Interviewer: The target is a VCBS repeat protein from Nitrosomonas, with this sequence: MWQTICRGAIAGGVLLLTVQPVSAAEPDPAQVEKTVQAYIGKANQEAAQNRESVEESQVVTADLNGDGRAEIILWSTRYGGTYSFNDVTIFTDSGRGYQVAAGTEDALGMVESIEVKNGLIHIHALWPGPNDPRCCPTVKKIAVYQWQGKALADVTSRVSGKK

The starting design is an 84-residue minibinder: RRRVRLDLRRFDGVDFDRLPPPLRALLEDFARDGIDDDDVERFRRHLEWLLNRRPARRARERYRQVRILLRQFARHFGFRDVLQ

A model of the two together, with the target as the first chain:
Amino acid sequence: MWQTICRGAIAGGVLLLTVQPVSAAEPDPAQVEKTVQAYIGKANQEAAQNRESVEESQVVTADLNGDGRAEIILWSTRYGGTYSFNDVTIFTDSGRGYQVAAGTEDALGMVESIEVKNGLIHIHALWPGPNDPRCCPTVKKIAVYQWQGKALADVTSRVSGKK
Amino acid sequence: RRRVRLDLRRFDGVDFDRLPPPLRALLEDFARDGIDDDDVERFRRHLEWLLNRRPARRARERYRQVRILLRQFARHFGFRDVLQ
């Protein structure tokens, strides 16, 4: 049994029954939806000329740079008749609405999910193993990306390298 | 090469209007220009790759059509359907 709790006099008039921790400034869900769908719509206009389509796969909101304002992190899939690519795109709001700030440039594998931990983007993907058919990769890997303002950098080796 | 024109009437379970446009366009190419064993393998792998993802809510109907397509495609070409 652990003990030692905050025994502060929370019952005083100072106590507001505030929820702790206070959420970082989360964007309005409607603004997130509008931002993402506008991006996907524009991407599809361009993709159609190559007989491709772009789809939203996952959206996460999180504060990546510690400024107290959440970024939008979009995983999207662009695909043709026999191929696909996964992309992760960062949107940031400098006060004039959300705009694209950065995106991944490398292959990401068969992405299954993204999540943010400690301001870093974790991309969970499957990759082909030695005995896997290409359709059905089974090797799970996690790539870790850091948003560095104008770029997303793969920092997987830094967080999992030799200790 | 053994290219054979694909008979799209054999894919009557698929709602082609709801199928993702790139896949429909490729099927129309196969119907017009034919399909060979390499095309079958590449298209099969692509459909399986798409279905191995967790679709967003708004994409579920398109993924249902891709699943139906893969089942009919597998039956037509005689390979095992490894749907997730």

Where does it sit?

Designer: Across the target's strands and loops. The site includes an acidic patch around Glu55, a stretch from Tyr79 to Tyr83, and a nonpolar surface formed by Met110, Cys135, Cys136 and Pro137. The structures and binding effects, however plausible, are only predictions, not measurements.

Interviewer: Each variant is compared with the parent sequence, the best so far. What's the binding outcome of leucine 26 to glutamine with arginine 42 to glutamate? The leucine, in helix 1, touches target Gly81, and the arginine, in helix 2, touches Thr82.

Designer: A predicted improvement, and both edits are kept. Gln26 reaches target Thr82 as well as Gly81, while Glu42 stays against Thr82. Glutamine may suit this polar loop, but neither edit can be credited alone.

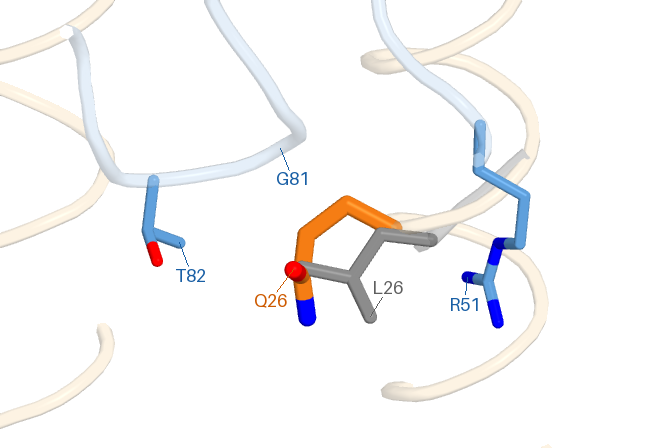
Leucine 26 (gray) to glutamine (orange), with target Arg51, Gly81 and Thr82 in blue. These views use one predicted model apiece and draw its polar contacts as dashes; some don't hold up in repeat predictions, and the text doesn't count them.

Interviewer: Tell me whether asparagine 52 to arginine affects binding. In the parent sequence, this helix 2 asparagine has no lasting contact.

Designer: It seems to: predicted binding improves, so the edit stays. Arg52 lies against target Met110, probably thanks to its longer reach.

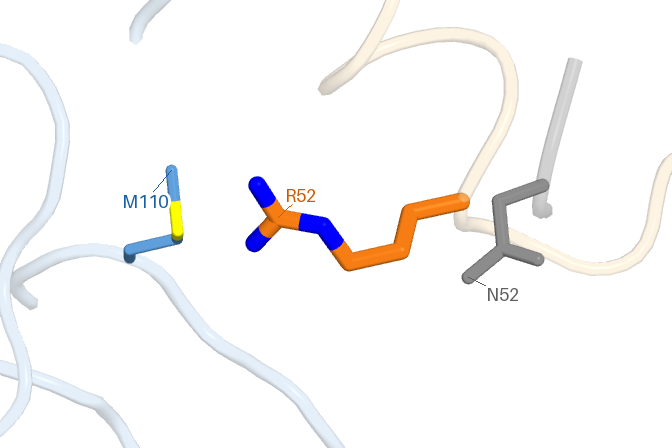
Asparagine 52 to arginine, with target Met110.

Interviewer: Arg45, in helix 2, rests on target Cys135. Does arginine 45 to tyrosine weaken or strengthen the association?

Designer: Strengthens it, as modelled, and it joins the parent sequence. Tyr45 keeps that contact, and binder His46 gains one with target Tyr79. An aromatic ring plausibly suits the nonpolar cysteine surface better than a charged group does.

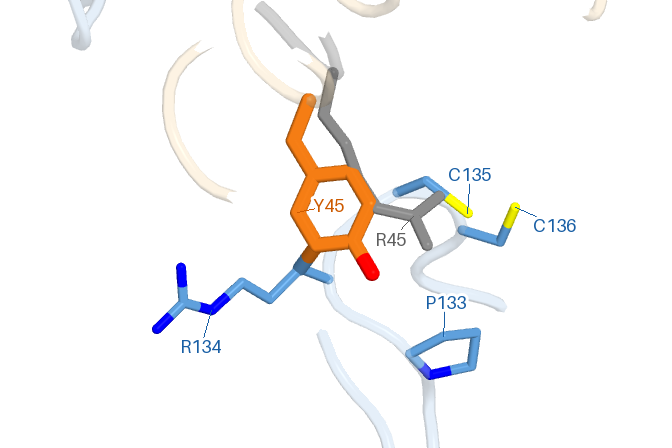
Arginine 45 to tyrosine, with target Pro133 through Cys136.

Interviewer: Binder Arg52 now only grazes target Glu112. In what direction, if any, would arginine 52 to phenylalanine move binding?

Designer: Downward, in the prediction, so arginine stays. Phe52 grazes Glu112 too, while binder Glu42 loses target Thr82. A positive charge near Glu112 may help even without close contact.

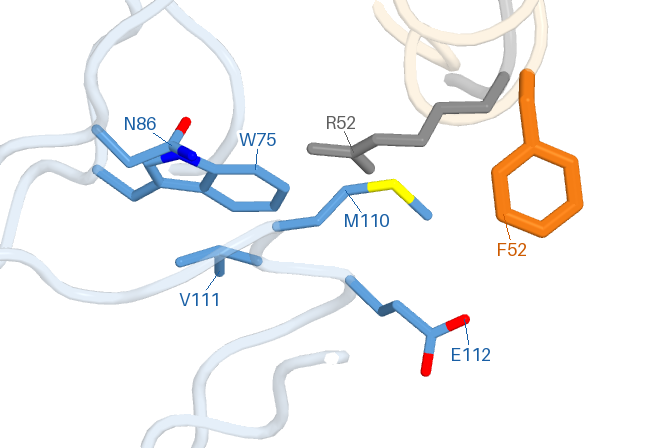
Arginine 52 to phenylalanine, with target Trp75, Met110 and Glu112.

Interviewer: Arg62, in helix 3, forms a salt bridge with target Glu55. Does the arginine 62 to lysine variant lose or gain affinity?

Designer: It loses a great deal of predicted affinity. Lysine still makes the bridge, so the contacts don't explain the drop. Perhaps arginine's broad, flat tip holds the carboxylate better.

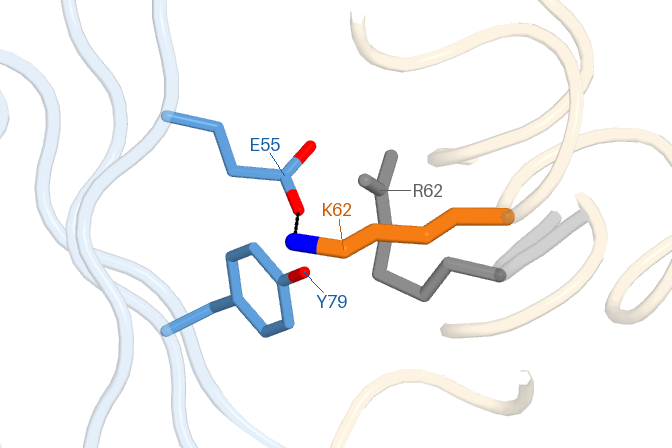
Arginine 62 to lysine, with target Glu55 and Tyr79.

Interviewer: His46, in helix 2, touches target Tyr79, Thr82 and Tyr83 and hydrogen-bonds to the Gly80 backbone, while Arg52 brushes target Glu112. What's the outcome of histidine 46 to tyrosine with arginine 52 to aspartate?

Designer: A large predicted reduction, with no reliable placement of the binder. Tyrosine may crowd the loop and aspartate may repel Glu112, but their effects can't be separated.

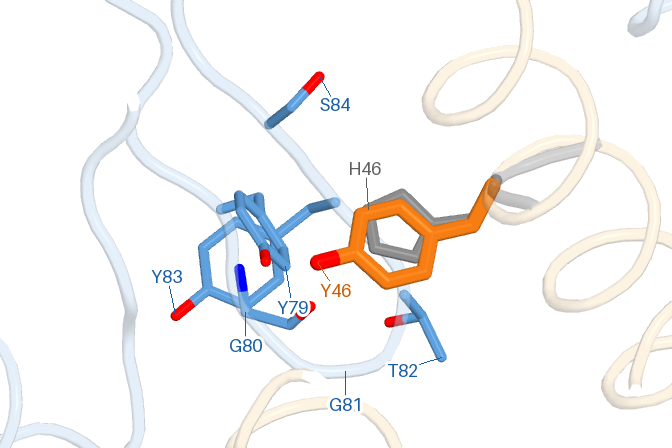
Histidine 46 to tyrosine, overlaid on the parent's pose, with target Tyr79 through Ser84.

Interviewer: Tell me whether tyrosine 45 to phenylalanine with histidine 46 to serine affects binding. The tyrosine meets target Cys135, and the histidine the Gly80 loop.

Designer: It seems to: modelled binding weakens. Phe45 spreads over target Met110, Cys135, Cys136 and Pro137. Ser46 bonds to the Gly81 backbone and keeps Thr82, but gives up Tyr79, Gly80 and Tyr83. Binder Phe43 and Arg58 also pick up target Thr82 and Gln37, respectively. Losing histidine's fit may outweigh these gains, though either edit could be responsible.

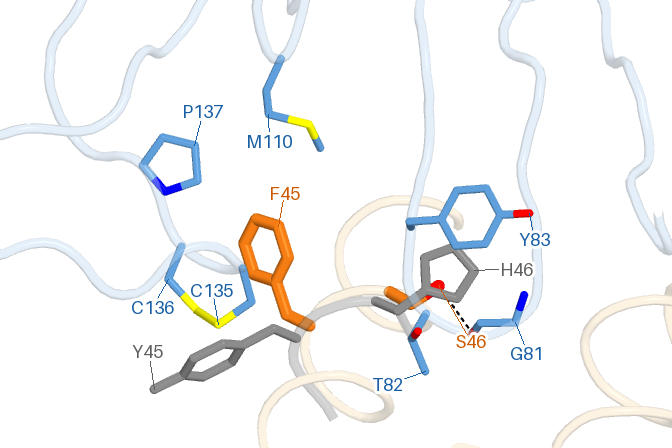
Histidine 46 to serine and tyrosine 45 to phenylalanine, with target Gly81, Thr82, Met110 and Cys135 through Pro137.

Interviewer: Which way, if any, would arginine 62 to asparagine move binding, given the arginine's bridge to target Glu55?

Designer: Sharply downward, by prediction, and no dependable complex emerges. Asparagine is short and neutral. Taken with the lysine variant, this suggests that arginine's shape matters along with its charge.

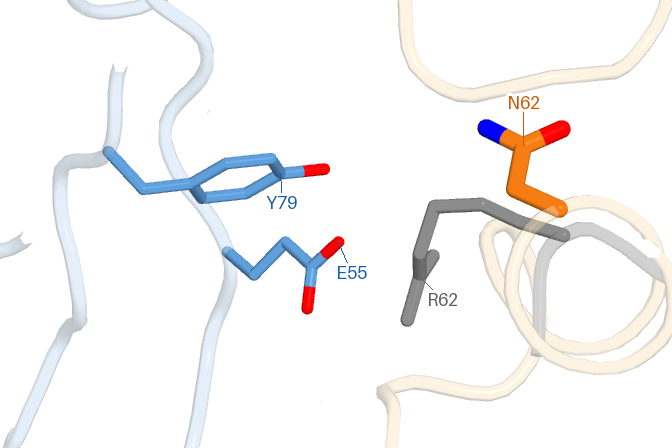
Arginine 62 to asparagine, overlaid on the parent's pose, with target Glu55 and Tyr79.

Interviewer: Glu48, in helix 2, has no regular partner on the target. Does glutamate 48 to tryptophan weaken or strengthen the association?

Designer: It is predicted to do neither, so the parent sequence stands. Tryptophan finds no regular partner either, suggesting this position contributes little to the interface.

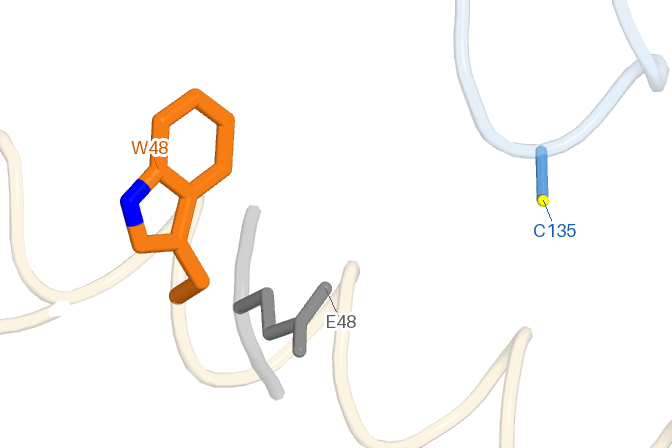
Glutamate 48 to tryptophan, with target Cys135.

Interviewer: Gln26 touches target Gly81 and Thr82, and His46 holds the same loop. Does glutamine 26 to glutamate with histidine 46 to lysine lose or gain affinity?

Designer: It loses heavily in computed affinity, and the binder's position becomes uncertain. Two new charges against an uncharged loop may be costly to shield from water, though neither edit is isolated.

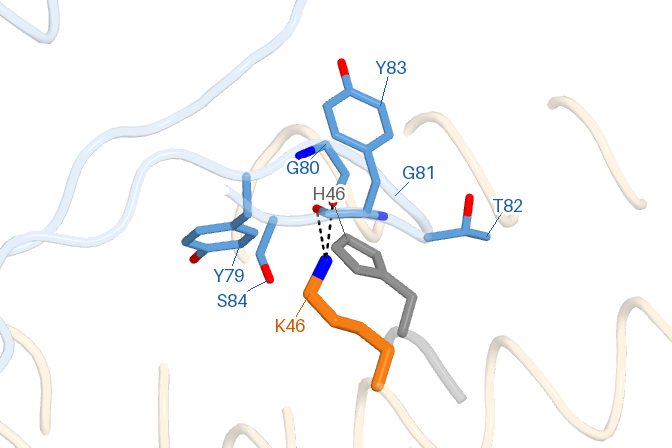
Histidine 46 to lysine, with target Tyr79 through Ser84.

Interviewer: Trp49, in helix 2, leans on target Met110. What's the binding outcome of tryptophan 49 to glutamine?

Designer: A large predicted reduction. Gln49 still touches Met110, but binder Arg53 loses its hydrogen bond to target Ser57. The big ring probably covers nonpolar surface and steadies its neighbour as a small amide cannot.

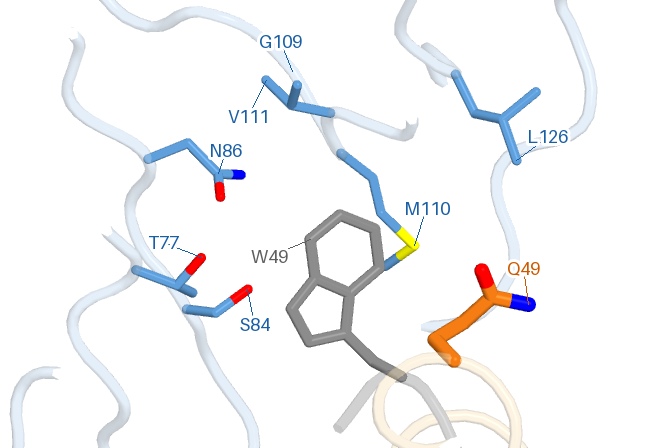
Tryptophan 49 to glutamine, with target Thr77, Ser84, Met110 and Val111.

Interviewer: Next door, Leu50 sits against target Tyr79. Tell me whether leucine 50 to glutamate affects binding.

Designer: It seems to: predicted binding weakens greatly. Glu50 puts a negative charge near target Glu55. Binder Arg53 gains a bridge to Glu55, while Glu42 loses target Thr82. Trading hydrophobic packing for repulsion is the likely cost.

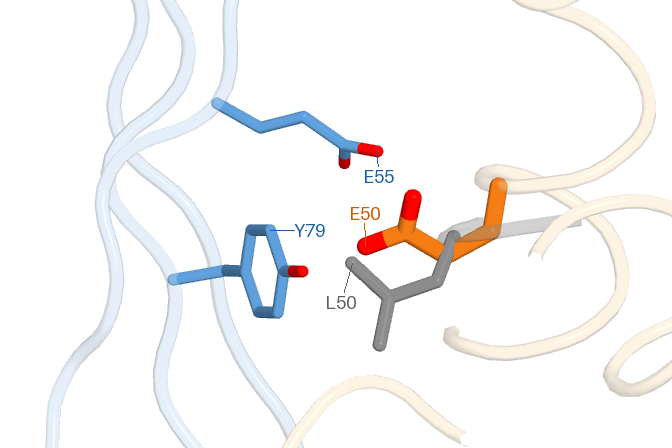
Leucine 50 to glutamate, with target Glu55 and Tyr79.

Interviewer: Ala59, in the loop before helix 3, makes no consistent contact. In what direction, if any, would alanine 59 to histidine move binding?

Designer: Upward, as computed, and the edit is carried forward. His59 reaches target Glu55. Binder Tyr45 adds target Met110 and a hydrogen bond to the Pro137 backbone, and Trp49 adds target Thr77. A larger polar residue beside the acidic patch may help seat the whole binder.

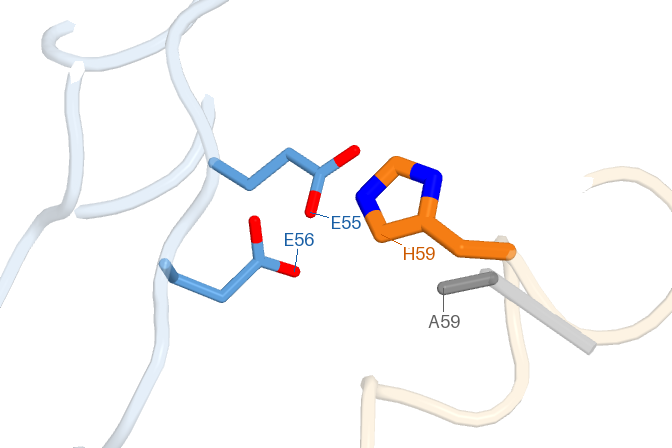
Alanine 59 to histidine, with target Glu55 and Glu56.

Interviewer: Pro22, in helix 1, nestles among target Arg51, Glu52, Ser53, Tyr79 and Gly80. Does proline 22 to aspartate weaken or strengthen the association?

Designer: Weakens it severely, in the prediction, leaving no trustworthy bound arrangement. The niche probably favors a compact, uncharged ring, and aspartate could repel Glu52.

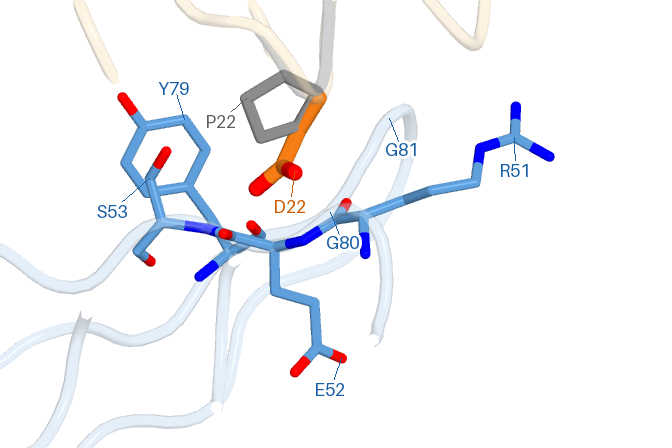
Proline 22 to aspartate, overlaid on the parent's pose, with target Arg51 through Ser53, Tyr79 and Gly80.

Interviewer: Tyr45 now covers target Met110, Cys136 and Pro137 and bonds to the proline's backbone. Does tyrosine 45 to threonine lose or gain affinity?

Designer: It loses predicted affinity. Thr45 touches only target Cys135. Binder Glu42 loses its own contact with that cysteine, and Trp49 its bond to the target's Val111 backbone. Threonine seems too short to span this surface.

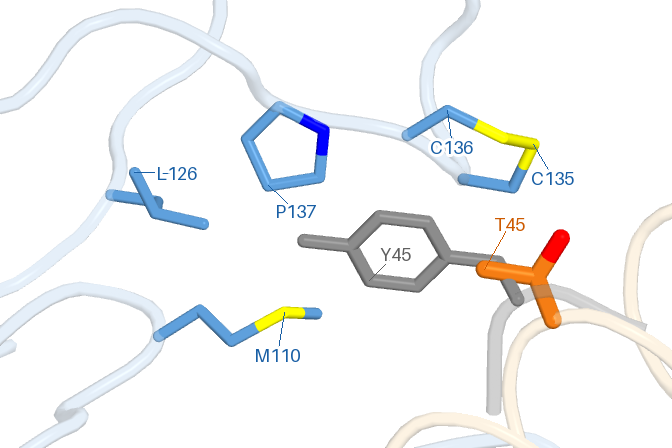
Tyrosine 45 to threonine, with target Met110 and Cys135 through Pro137.

Interviewer: Glu42 touches target Thr82 and Cys135. Arg53, also in helix 2, bridges to target Glu55, bonds to Ser57 and lies on Trp75 and Thr77. What's the outcome of glutamate 42 to tyrosine with arginine 53 to lysine?

Designer: A predicted reduction. Lys53 keeps all those partners, Tyr42 keeps only Cys135, and binder His46 gains a bond to the target's Tyr83 backbone. The lost Thr82 contact or lysine's smaller tip might matter, but the contacts don't settle it.

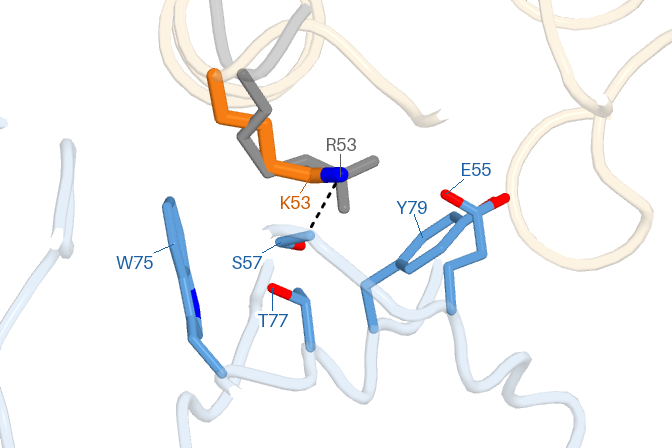
Arginine 53 to lysine, with target Glu55, Ser57, Trp75 and Thr77.

Interviewer: Pro20, in the loop before helix 1, rests on target Tyr79. Tell me whether proline 20 to tryptophan affects binding.

Designer: It seems to: expected binding falls steeply, and the binder can't be placed with confidence. Tryptophan may be too bulky here, or the loop may need proline's rigidity.

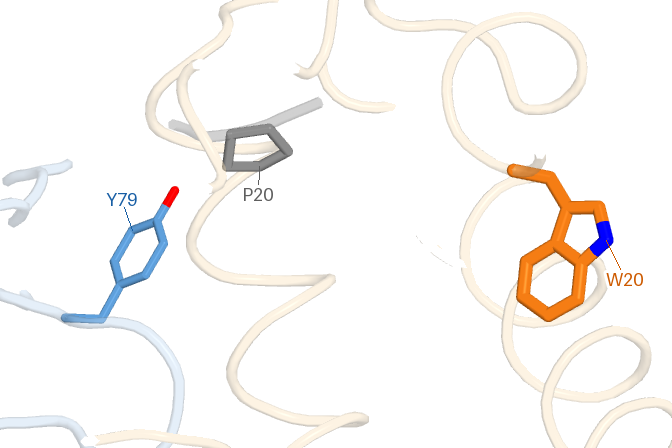
Proline 20 to tryptophan, overlaid on the parent's pose, with target Tyr79.

Interviewer: Which design comes out best overall?

Designer: The one carrying Gln26, Glu42, Tyr45, Arg52 and His59. Its interface is confidently modelled, and it is predicted to bind far better than the start: RRRVRLDLRRFDGVDFDRLPPPLRAQLEDFARDGIDDDDVEEFRYHLEWLLRRRPARRHRERYRQVRILLRQFARHFGFRDVLQ

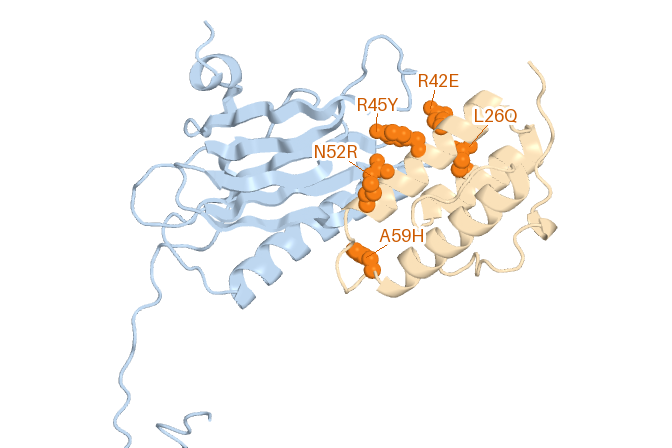
The final complex, with the target pale blue, the binder pale orange and the changed side chains as orange spheres.

Interviewer: What does this target want from a binder?

Designer: Around target Tyr79 and its adjoining loop, the predictions favor a close fit: compact prolines at binder positions 20 and 22, hydrophobic Leu50, and a backbone hydrogen bond from His46, though that histidine is only ever edited alongside another residue. Gln26 and Glu42 are favored as a pair. Over target Met110 and the cysteines, they favor large aromatics, Tyr45 and Trp49. At target Glu55, they favor arginine specifically at 62, accompanied by Arg53 and His59, and near target Glu112 they favor Arg52.

They disfavor adding acids beside the target's glutamates, shrinking those aromatics, and putting bulk at position 20. Even lysine for arginine can keep a salt bridge and still cost much of the predicted affinity.